# Designing a minibinder for a GSKIP domain-containing protein from Lichtheimia

Target sequence: MRKCSLDEELDAATREYDYGIVPGSCTVFVRDTANNVGRLDLTLLEDVLVVIDLTDQGYMVTSCSALSNAGLALATASKAQSHLNKPFETLESLLMAISPLFCQRFQEVLLSKLLQDPNTNKNSEEDVHQWVQPS

Starting binder sequence: PPSKKEFIAAFMSFVQILLFDPSITDEDIDEMKSFFKINFPEYFEEHEDLMDEHIERKQRARRRRQ

Folding the sequences together gives this model.
């Protein structure tokens, strides 16, 4: 039984999603435990800066800004804009809703973990013999 | 006979449900774990820790809200 305080949830958020955002970009800058409010920013792989509030309602984007004029950045900023102040249960689901590149990276990482079966890694003869043996 | 492709498809669907279904209960999650244990026992045993990571993220969010 692990207590999940605001601080623990914010700390986890700064580490758990580097695979799908600009690495190291998730920074917590409000830790208001008295009101159970956190605020963080991060940069999406599409080059969009988002400010995210964590409250009793969940995670929500409160601000977004494209950091370049690239079409993908502008489209993604527009998508994040359409979800402003919409609460999500988890940061993961929020990022899935606004960032196509996060969705792609999430799927790639998950598939990589599922396909990296020790018995199928690089067709080791022992591993191949163990589960693809015809007899 | 269960295939790895079928397991992966089911696992990806399970993760999607965890992410986007606000009505899923802890009992529903336990039933879905049982489905994997029954239908894909070797793959379930191999990947149970990964499955539990995704479940914990959902449950952690729920505990803080409660």
């Amino acid at each position: 039984m692990r207590k999940c305080s605001l601080d623990e949830e914010l700390d986890a958020a700064t580490r758990e999603y580097d695979y799908g955002i600009v690495p190291g970009s998730c920074t917590v800058f409000v830790r208001d435990t008295a009101n159970n409010v956190g605020r963080l920013d991060l940069t999406l792989l599409e080059d969009v800066l988002v400010v995210i509030d964590l409250t009793d309602q969940g995670y929500m984007v409160t601000s977004c800004s494209a950091l370049s004029n690239a079409g993908l950045a502008l489209a993604t900023a527009s998508k994040a804009q359409s979800h402003l102040n919409k609460p999500f249960e988890t940061l993961e689901s929020l990022l899935m809703a606004i960032s196509p590149l996060f969705c792609q990276r999430f799927q790639e990482v998950l598939l990589s973990k599922l396909l990296q079966d020790p018995n199928t890694n690089k067709n080791s003869e022992e591993d191949v013999h163990q589960w693809v043996q015809p007899s | 006979p269960p295939s790895k492709k079928e397991f992966i498809a089911a696992f990806m669907s399970f993760v999607q449900i965890l992410l986007f279904d606000p009505s899923i209960t802890d009992e529903d999650i336990d039933e879905m774990k049982s489905f994997f244990k029954i239908n894909f026992p070797e793959y379930f045993e191999e990947h149970e820790d990964l499955m539990d990571e995704h479940i914990e993220r959902k449950q952690r969010a729920r505990r803080r809200r409660q």

The structures and binding effects described here are a model's predictions, presumably sensible estimates but never measured.

## Helix 2 and the polar contacts of helix 3

What does Ile38Val do in binder helix 2, where the isoleucine has no lasting contact with the target? Predicted affinity is essentially unchanged. Valine makes no contact either, which probably explains why the trim is tolerated. The starting design remains the template, the best so far and the base for new mutations.

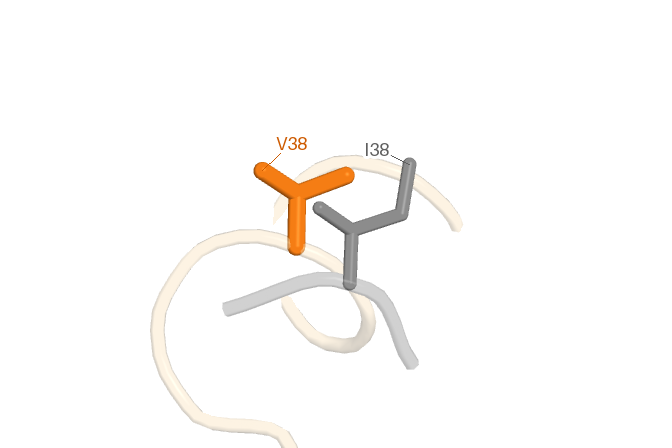
Ile38Val has no target residue near enough to draw; close-ups show old side chains in gray, new ones in orange and target residues in blue. These views use one predicted model apiece and draw its polar contacts as dashes; the text counts only contacts that most of the models share.

How do Glu46Gln and Arg65Lys fare in helix 3? Glu46 rests on target Pro118 near the like-charged Asp117, while Arg65 hydrogen-bonds to the backbone of target Gln57. Predicted affinity rises, and this design becomes the template. Both new side chains only graze the target, but binder Arg57 gains a salt bridge to target Glu16, and binder Arg64 a hydrogen bond to the target's Glu89 backbone. These bonds or relief of the repulsion could be responsible.

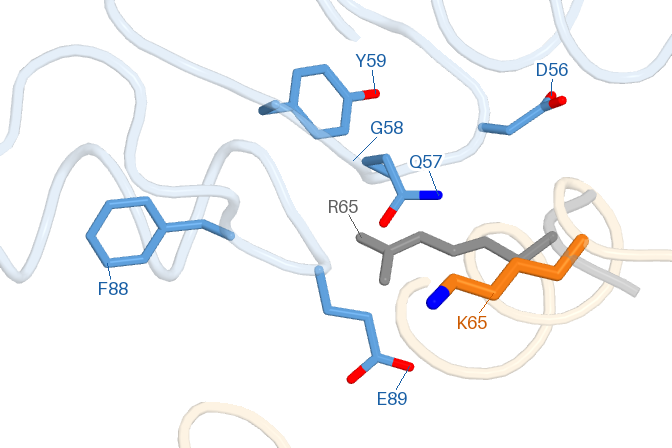
Arg65Lys with target Asp56, Gln57, Gly58 and Glu89.

What follows from combining Lys4Tyr, Arg57Asn, Arg60Ile and Lys65Ile? Lys4, in helix 1, hydrogen-bonds to the backbone of target Leu115. Arg57 pairs with target Glu16 and Glu92, Arg60 also pairs with Glu16, and Lys65 brushes target Asp56. Predicted binding is much weaker. Tyr4 still finds the target backbone and Ile65 meets target Glu89, but both arginines' salt bridges vanish. Removing positive charge opposite an acidic surface is a likely cause.

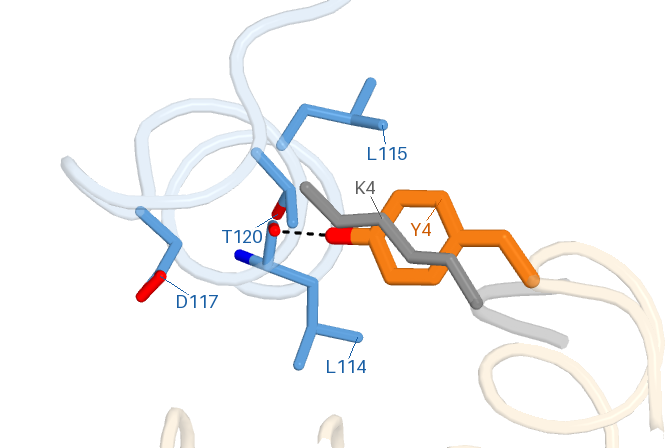
Lys4Tyr with target Leu114, Leu115, Asp117 and Thr120.

## Helix 1 and the target's hydrophobic surface

What happens with Phe11Ser, which replaces a ring lying against target Leu110 and Leu114? The mutation is predicted to be damaging. Serine reaches only Leu114, and a small polar side chain probably leaves this greasy surface poorly covered.

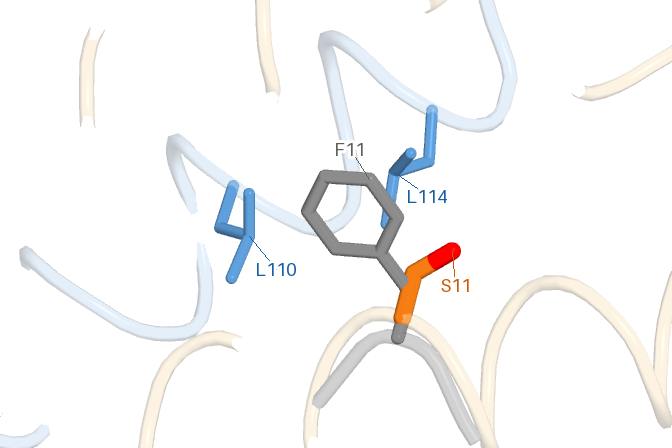
Phe11Ser with target Leu110 and Leu114.

How does a design with Phe20Leu, Gln46Arg, Glu53Ala and Lys65Glu compare? Phe20, in helix 1, sits on target Ser93 and Met96, while the other three skim target Pro118, Lys113 and Asp56, respectively. Predicted affinity falls. Leu20 and Ala53 lose touch with the target, and Arg46 and Glu65 remain marginal. The lost aromatic packing is a plausible cause, though an added acid near target Asp56 may also contribute.

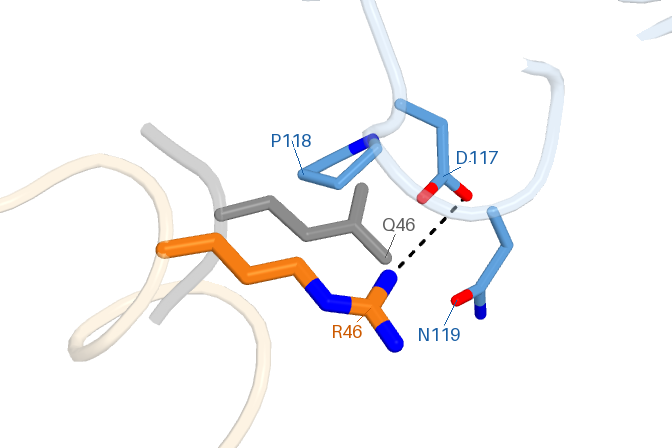
Gln46Arg with target Asp117, Pro118 and Asn119.

What is the effect of Leu19His, where the leucine nestles among target Glu92, Ser93, Met96 and Phe106? Predicted binding is weaker. Histidine gains a hydrogen bond to target Thr90 but gives up Ser93 and Phe106. The polar bond apparently does not repay the lost packing.

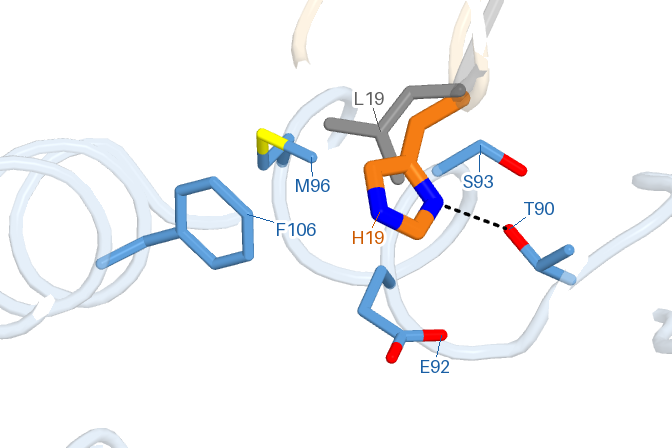
Leu19His with target Thr90, Glu92, Ser93, Met96 and Phe106.

And Met12Phe, at a helix 1 position touching target Gln107 and Leu110? This mutation is predicted to be advantageous and joins the template. The ring keeps both partners and extends to target Leu111 and Leu114, probably burying more hydrophobic surface than methionine can.

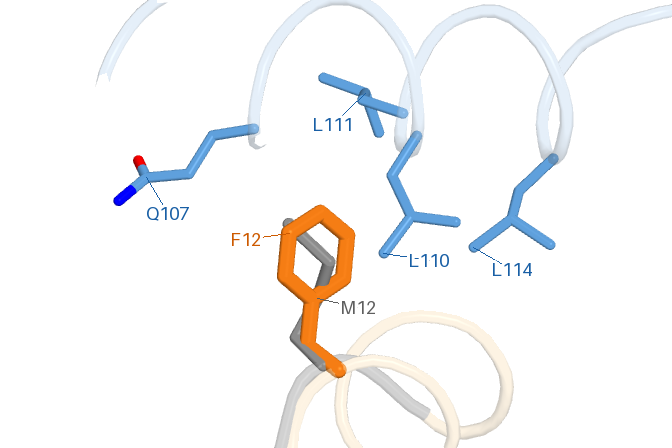
Met12Phe with target Gln107, Leu110, Leu111 and Leu114.

What do Phe11Leu, Phe20Leu, Leu50Arg and Ala61Leu do together? Phe11 covers target Leu110 and Leu114, and Phe20 covers target Ser93 and Met96. In helix 3, Leu50 meets target Lys113 and Leu114, and Ala61 meets target Glu89. Predicted affinity falls sharply. The model cannot place this binder reliably, so its contacts are unknown. Losing both rings and putting a positive charge beside target Lys113 are possible reasons.

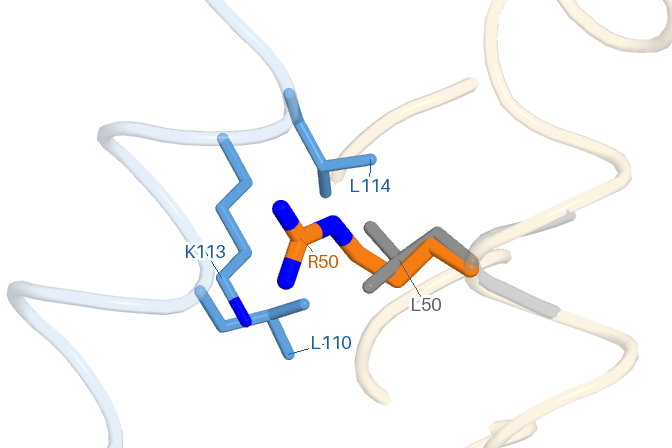
Leu50Arg, overlaid on the template's pose, with target Leu110, Lys113 and Leu114.

Where do Lys4Trp, Ile8Ser, Glu45Tyr and Arg63Val lead? Lys4 bonds to the target's Leu115 backbone, Ile8 lies across target Leu111, Leu114 and Leu115, Glu45 has no regular partner, and Arg63 pairs with target Glu8. The combination is predicted to be very damaging. Trp4 contacts Leu111 and Leu115 without the hydrogen bond, Ser8 scarcely reaches Leu114, Tyr45 stays clear, and Val63 cannot form the salt bridge. Hydrophobic and polar losses probably add up.

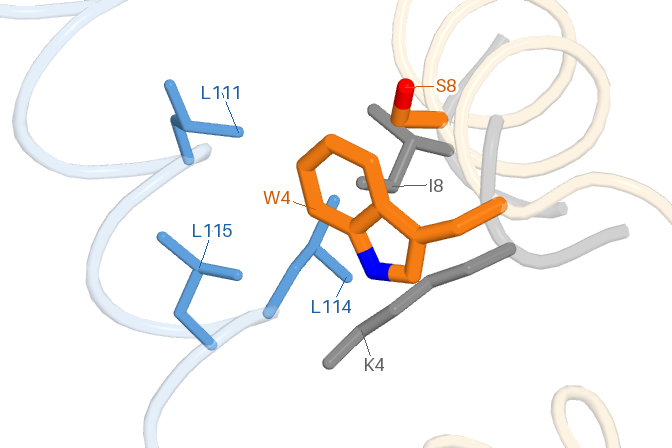
Lys4Trp and Ile8Ser with target Leu111, Leu114 and Leu115.

How does Phe11Glu affect the position facing target Leu110 and Leu114? Predicted affinity drops. Like serine, glutamate retains only Leu114, and binder His54 also leaves target Phe106. Together, these single mutations suggest that position 11 needs hydrophobic bulk.

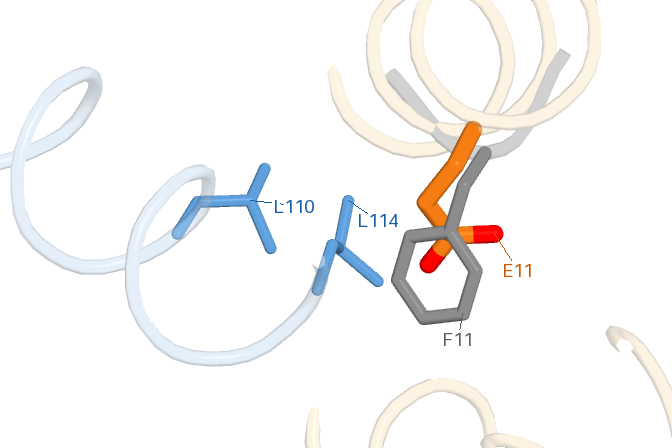
Phe11Glu with target Leu110 and Leu114.

## Helix 1 and the arginines of helix 3

What comes of Ile8Val, Val15Trp, Leu50Met and Arg57Asn? Ile8 spans target Leu111, Leu114 and Leu115, Val15 touches target Phe106 and Leu110, Leu50 lies on target Lys113 and Leu114, and Arg57 pairs with target Glu92. Predicted binding is far weaker. Trp15 and Met50 keep the old partners, and Trp15 adds a hydrogen bond to Glu92. However, Val8 trades Leu111 and Leu115 for target Trp131, and Asn57 loses the salt bridge. These losses probably outweigh the additions.

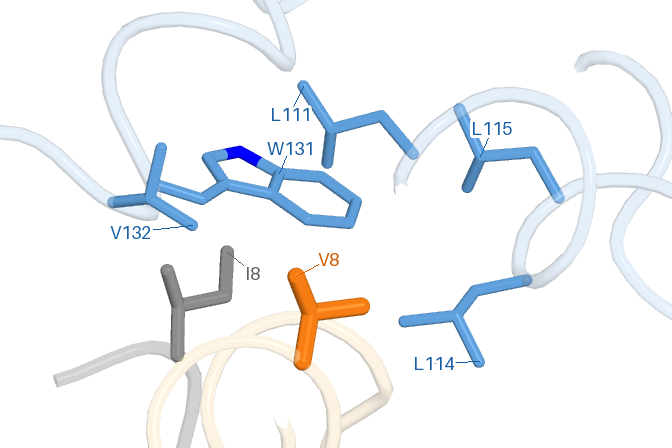
Ile8Val with target Leu111, Leu114, Leu115, Trp131 and Val132.

What about Phe12Met with Arg60Asp? Phe12 covers target Gln107, Leu110, Leu111 and Leu114, while Arg60 lies against target Glu8 and Glu9 and pairs with Glu16. Predicted affinity falls steeply. Met12 holds only Leu110 and Leu111, and Asp60 disengages. The drop exceeds the earlier gain from Met12Phe, suggesting that an acid facing the target's glutamates carries its own cost.

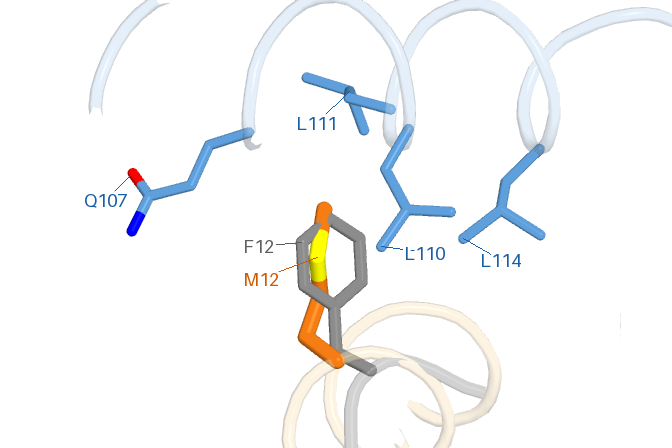
Phe12Met with target Gln107, Leu110, Leu111 and Leu114.

## Around target Glu89 and the interface edges

How do Leu19Ile, Pro22Glu, Glu53Gln and Arg62Ile perform? In this template, Leu19 contacts target Glu92 and Phe106, Pro22 sits in a loop without a target partner, and Glu53 and Arg62 graze target Lys113 and Glu89, respectively. Predicted binding is stronger, and all four are carried forward. Ile19 adds target Ser93 and Met96, and binder Lys65 gains a salt bridge to Glu89. Glu22 rests on Glu89 despite their like charges, while Gln53 and Ile62 make no lasting contact. Fuller packing at 19 and the new bridge may explain the gain, but no mutation is isolated.

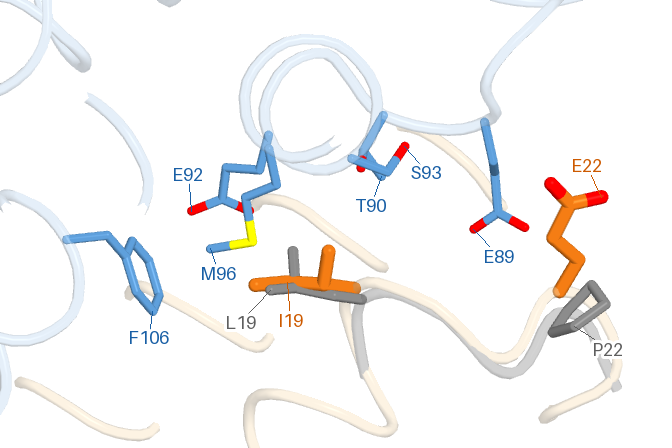
Leu19Ile and Pro22Glu with target Glu89, Thr90, Glu92, Ser93, Met96 and Phe106.

What does Glu22His change, given that the glutamate lies against the like-charged target Glu89? It is predicted to be tolerated, with no clear gain, so the template keeps Glu22. Histidine preserves the contact without the negative charge, suggesting that repulsion matters little at this loop position.

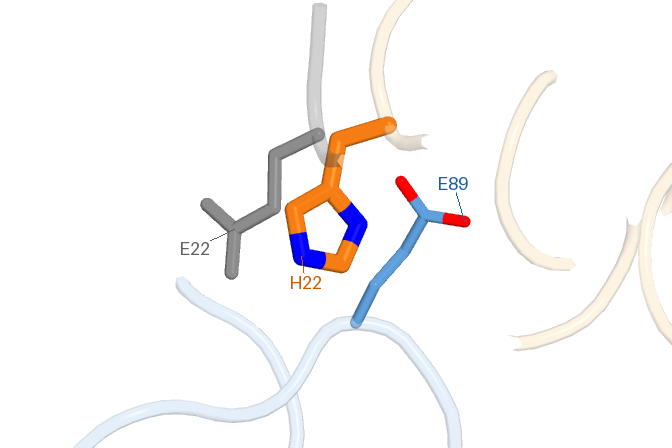
Glu22His with target Glu89.

What results from Gln46Leu and Ala61Asn, at helix 3 positions touching target Pro118 and Glu89, respectively? Predicted affinity falls. Leu46 shifts to target Asp117, Asn61 adds target Thr90, and binder Arg63 loses its salt bridge to target Glu8. A greasy group beside an acid may be unfavorable, or the larger residue at 61 may disturb the nearby arginines.

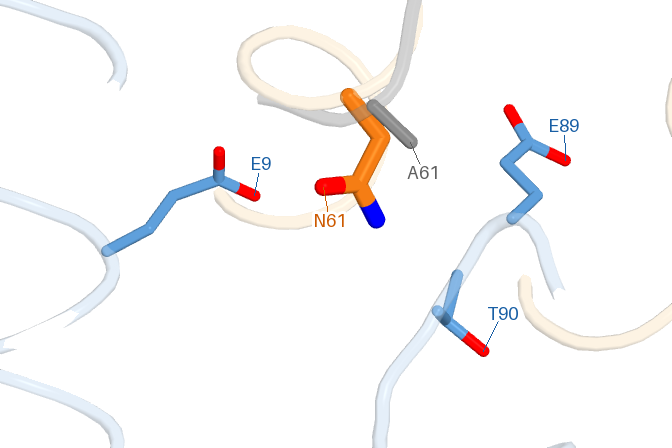
Ala61Asn with target Glu9, Glu89 and Thr90.

How does the binder respond to Phe7Gln, Phe20Tyr, Glu22Gln and Arg64Gln? Phe7 touches target Leu114, Phe20 target Ser93 and Met96, and Glu22 target Glu89. Arg64 lies along target Leu54 and Asp56, pairs with target Glu9 and hydrogen-bonds to the Glu89 backbone. These mutations are predicted to be severely damaging. Gln7 loses contact, Tyr20 keeps only Met96, Gln22 stays on Glu89, and Gln64 keeps only Leu54. The loss of Arg64's bonds and of aromatic packing probably both contribute.

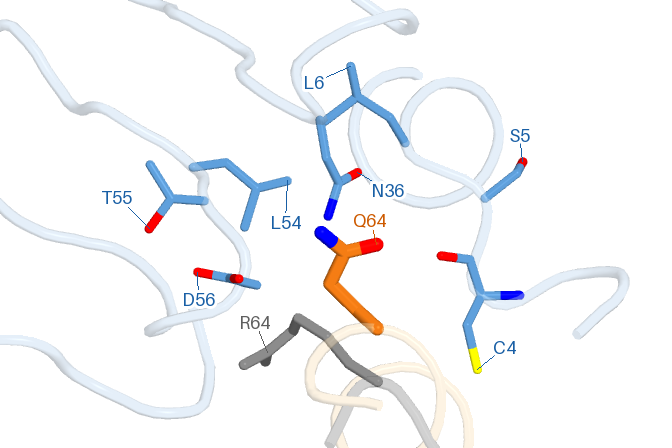
Arg64Gln with target Cys4, Leu6, Leu54, Thr55 and Asp56.

What do Lys4Tyr and Arg63Asp bring? Lys4 hydrogen-bonds to the backbone of target Leu114 and Leu115, and Arg63 pairs with target Glu8. Predicted binding is weaker. Tyr4 keeps only the bond to Leu114, Asp63 merely brushes target Arg2, and binder Phe7 and Ile8 lose some leucine packing. Either the loosened start of helix 1 or the missing salt bridge could account for this.

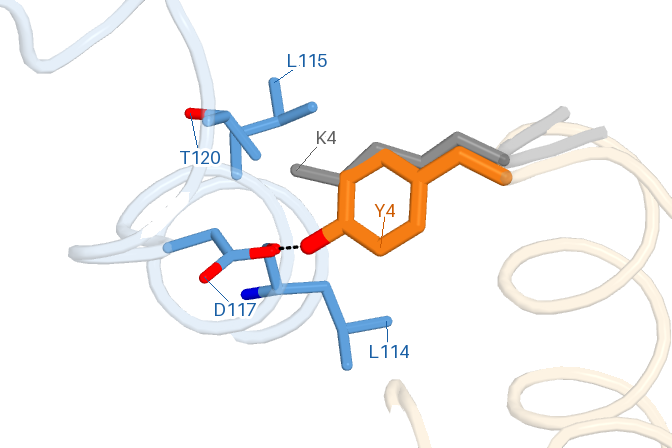
Lys4Tyr with target Leu114, Leu115, Asp117 and Thr120.

## What this target wants from a binder

The best design carries Met12Phe, Leu19Ile, Pro22Glu, Glu46Gln, Glu53Gln, Arg62Ile and Arg65Lys. Its interface is modelled with confidence, and its predicted binding is far stronger than that of the starting design.

Its sequence: PPSKKEFIAAFFSFVQILIFDESITDEDIDEMKSFFKINFPEYFEQHEDLMDQHIERKQRAIRRKQ

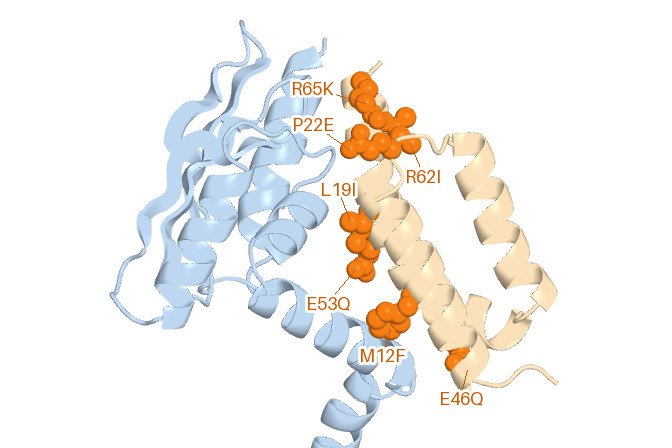
The whole complex, with the target in pale blue, the binder in pale orange and side chains that differ from the start as orange spheres.

The predictions favor a hydrophobic helix 1 over target Met96, Phe106, Leu110, Leu111, Leu114 and Leu115. Single mutations give the clearest evidence, supporting phenylalanine at binder positions 11 and 12 and an aliphatic side chain over histidine at 19. Binder Phe7, Ile8, Val15, Phe20 and Leu50 complete this surface, and Lys4 bonds to the target backbone at its edge.

They also favor positive charge on helix 3, where binder Arg57, Arg60, Arg63, Arg64 and Lys65 meet target Glu8, Glu9, Glu16, Glu89 and Glu92. Every design that replaces one of these four arginines has weaker predicted binding, although each carries other mutations too. Binder positions 22 and 38 tolerate the single substitutions tried.

The changes to avoid, by these predictions, are small or polar residues on the hydrophobic face of helix 1, and neutral or acidic replacements for the arginines facing the target's glutamates.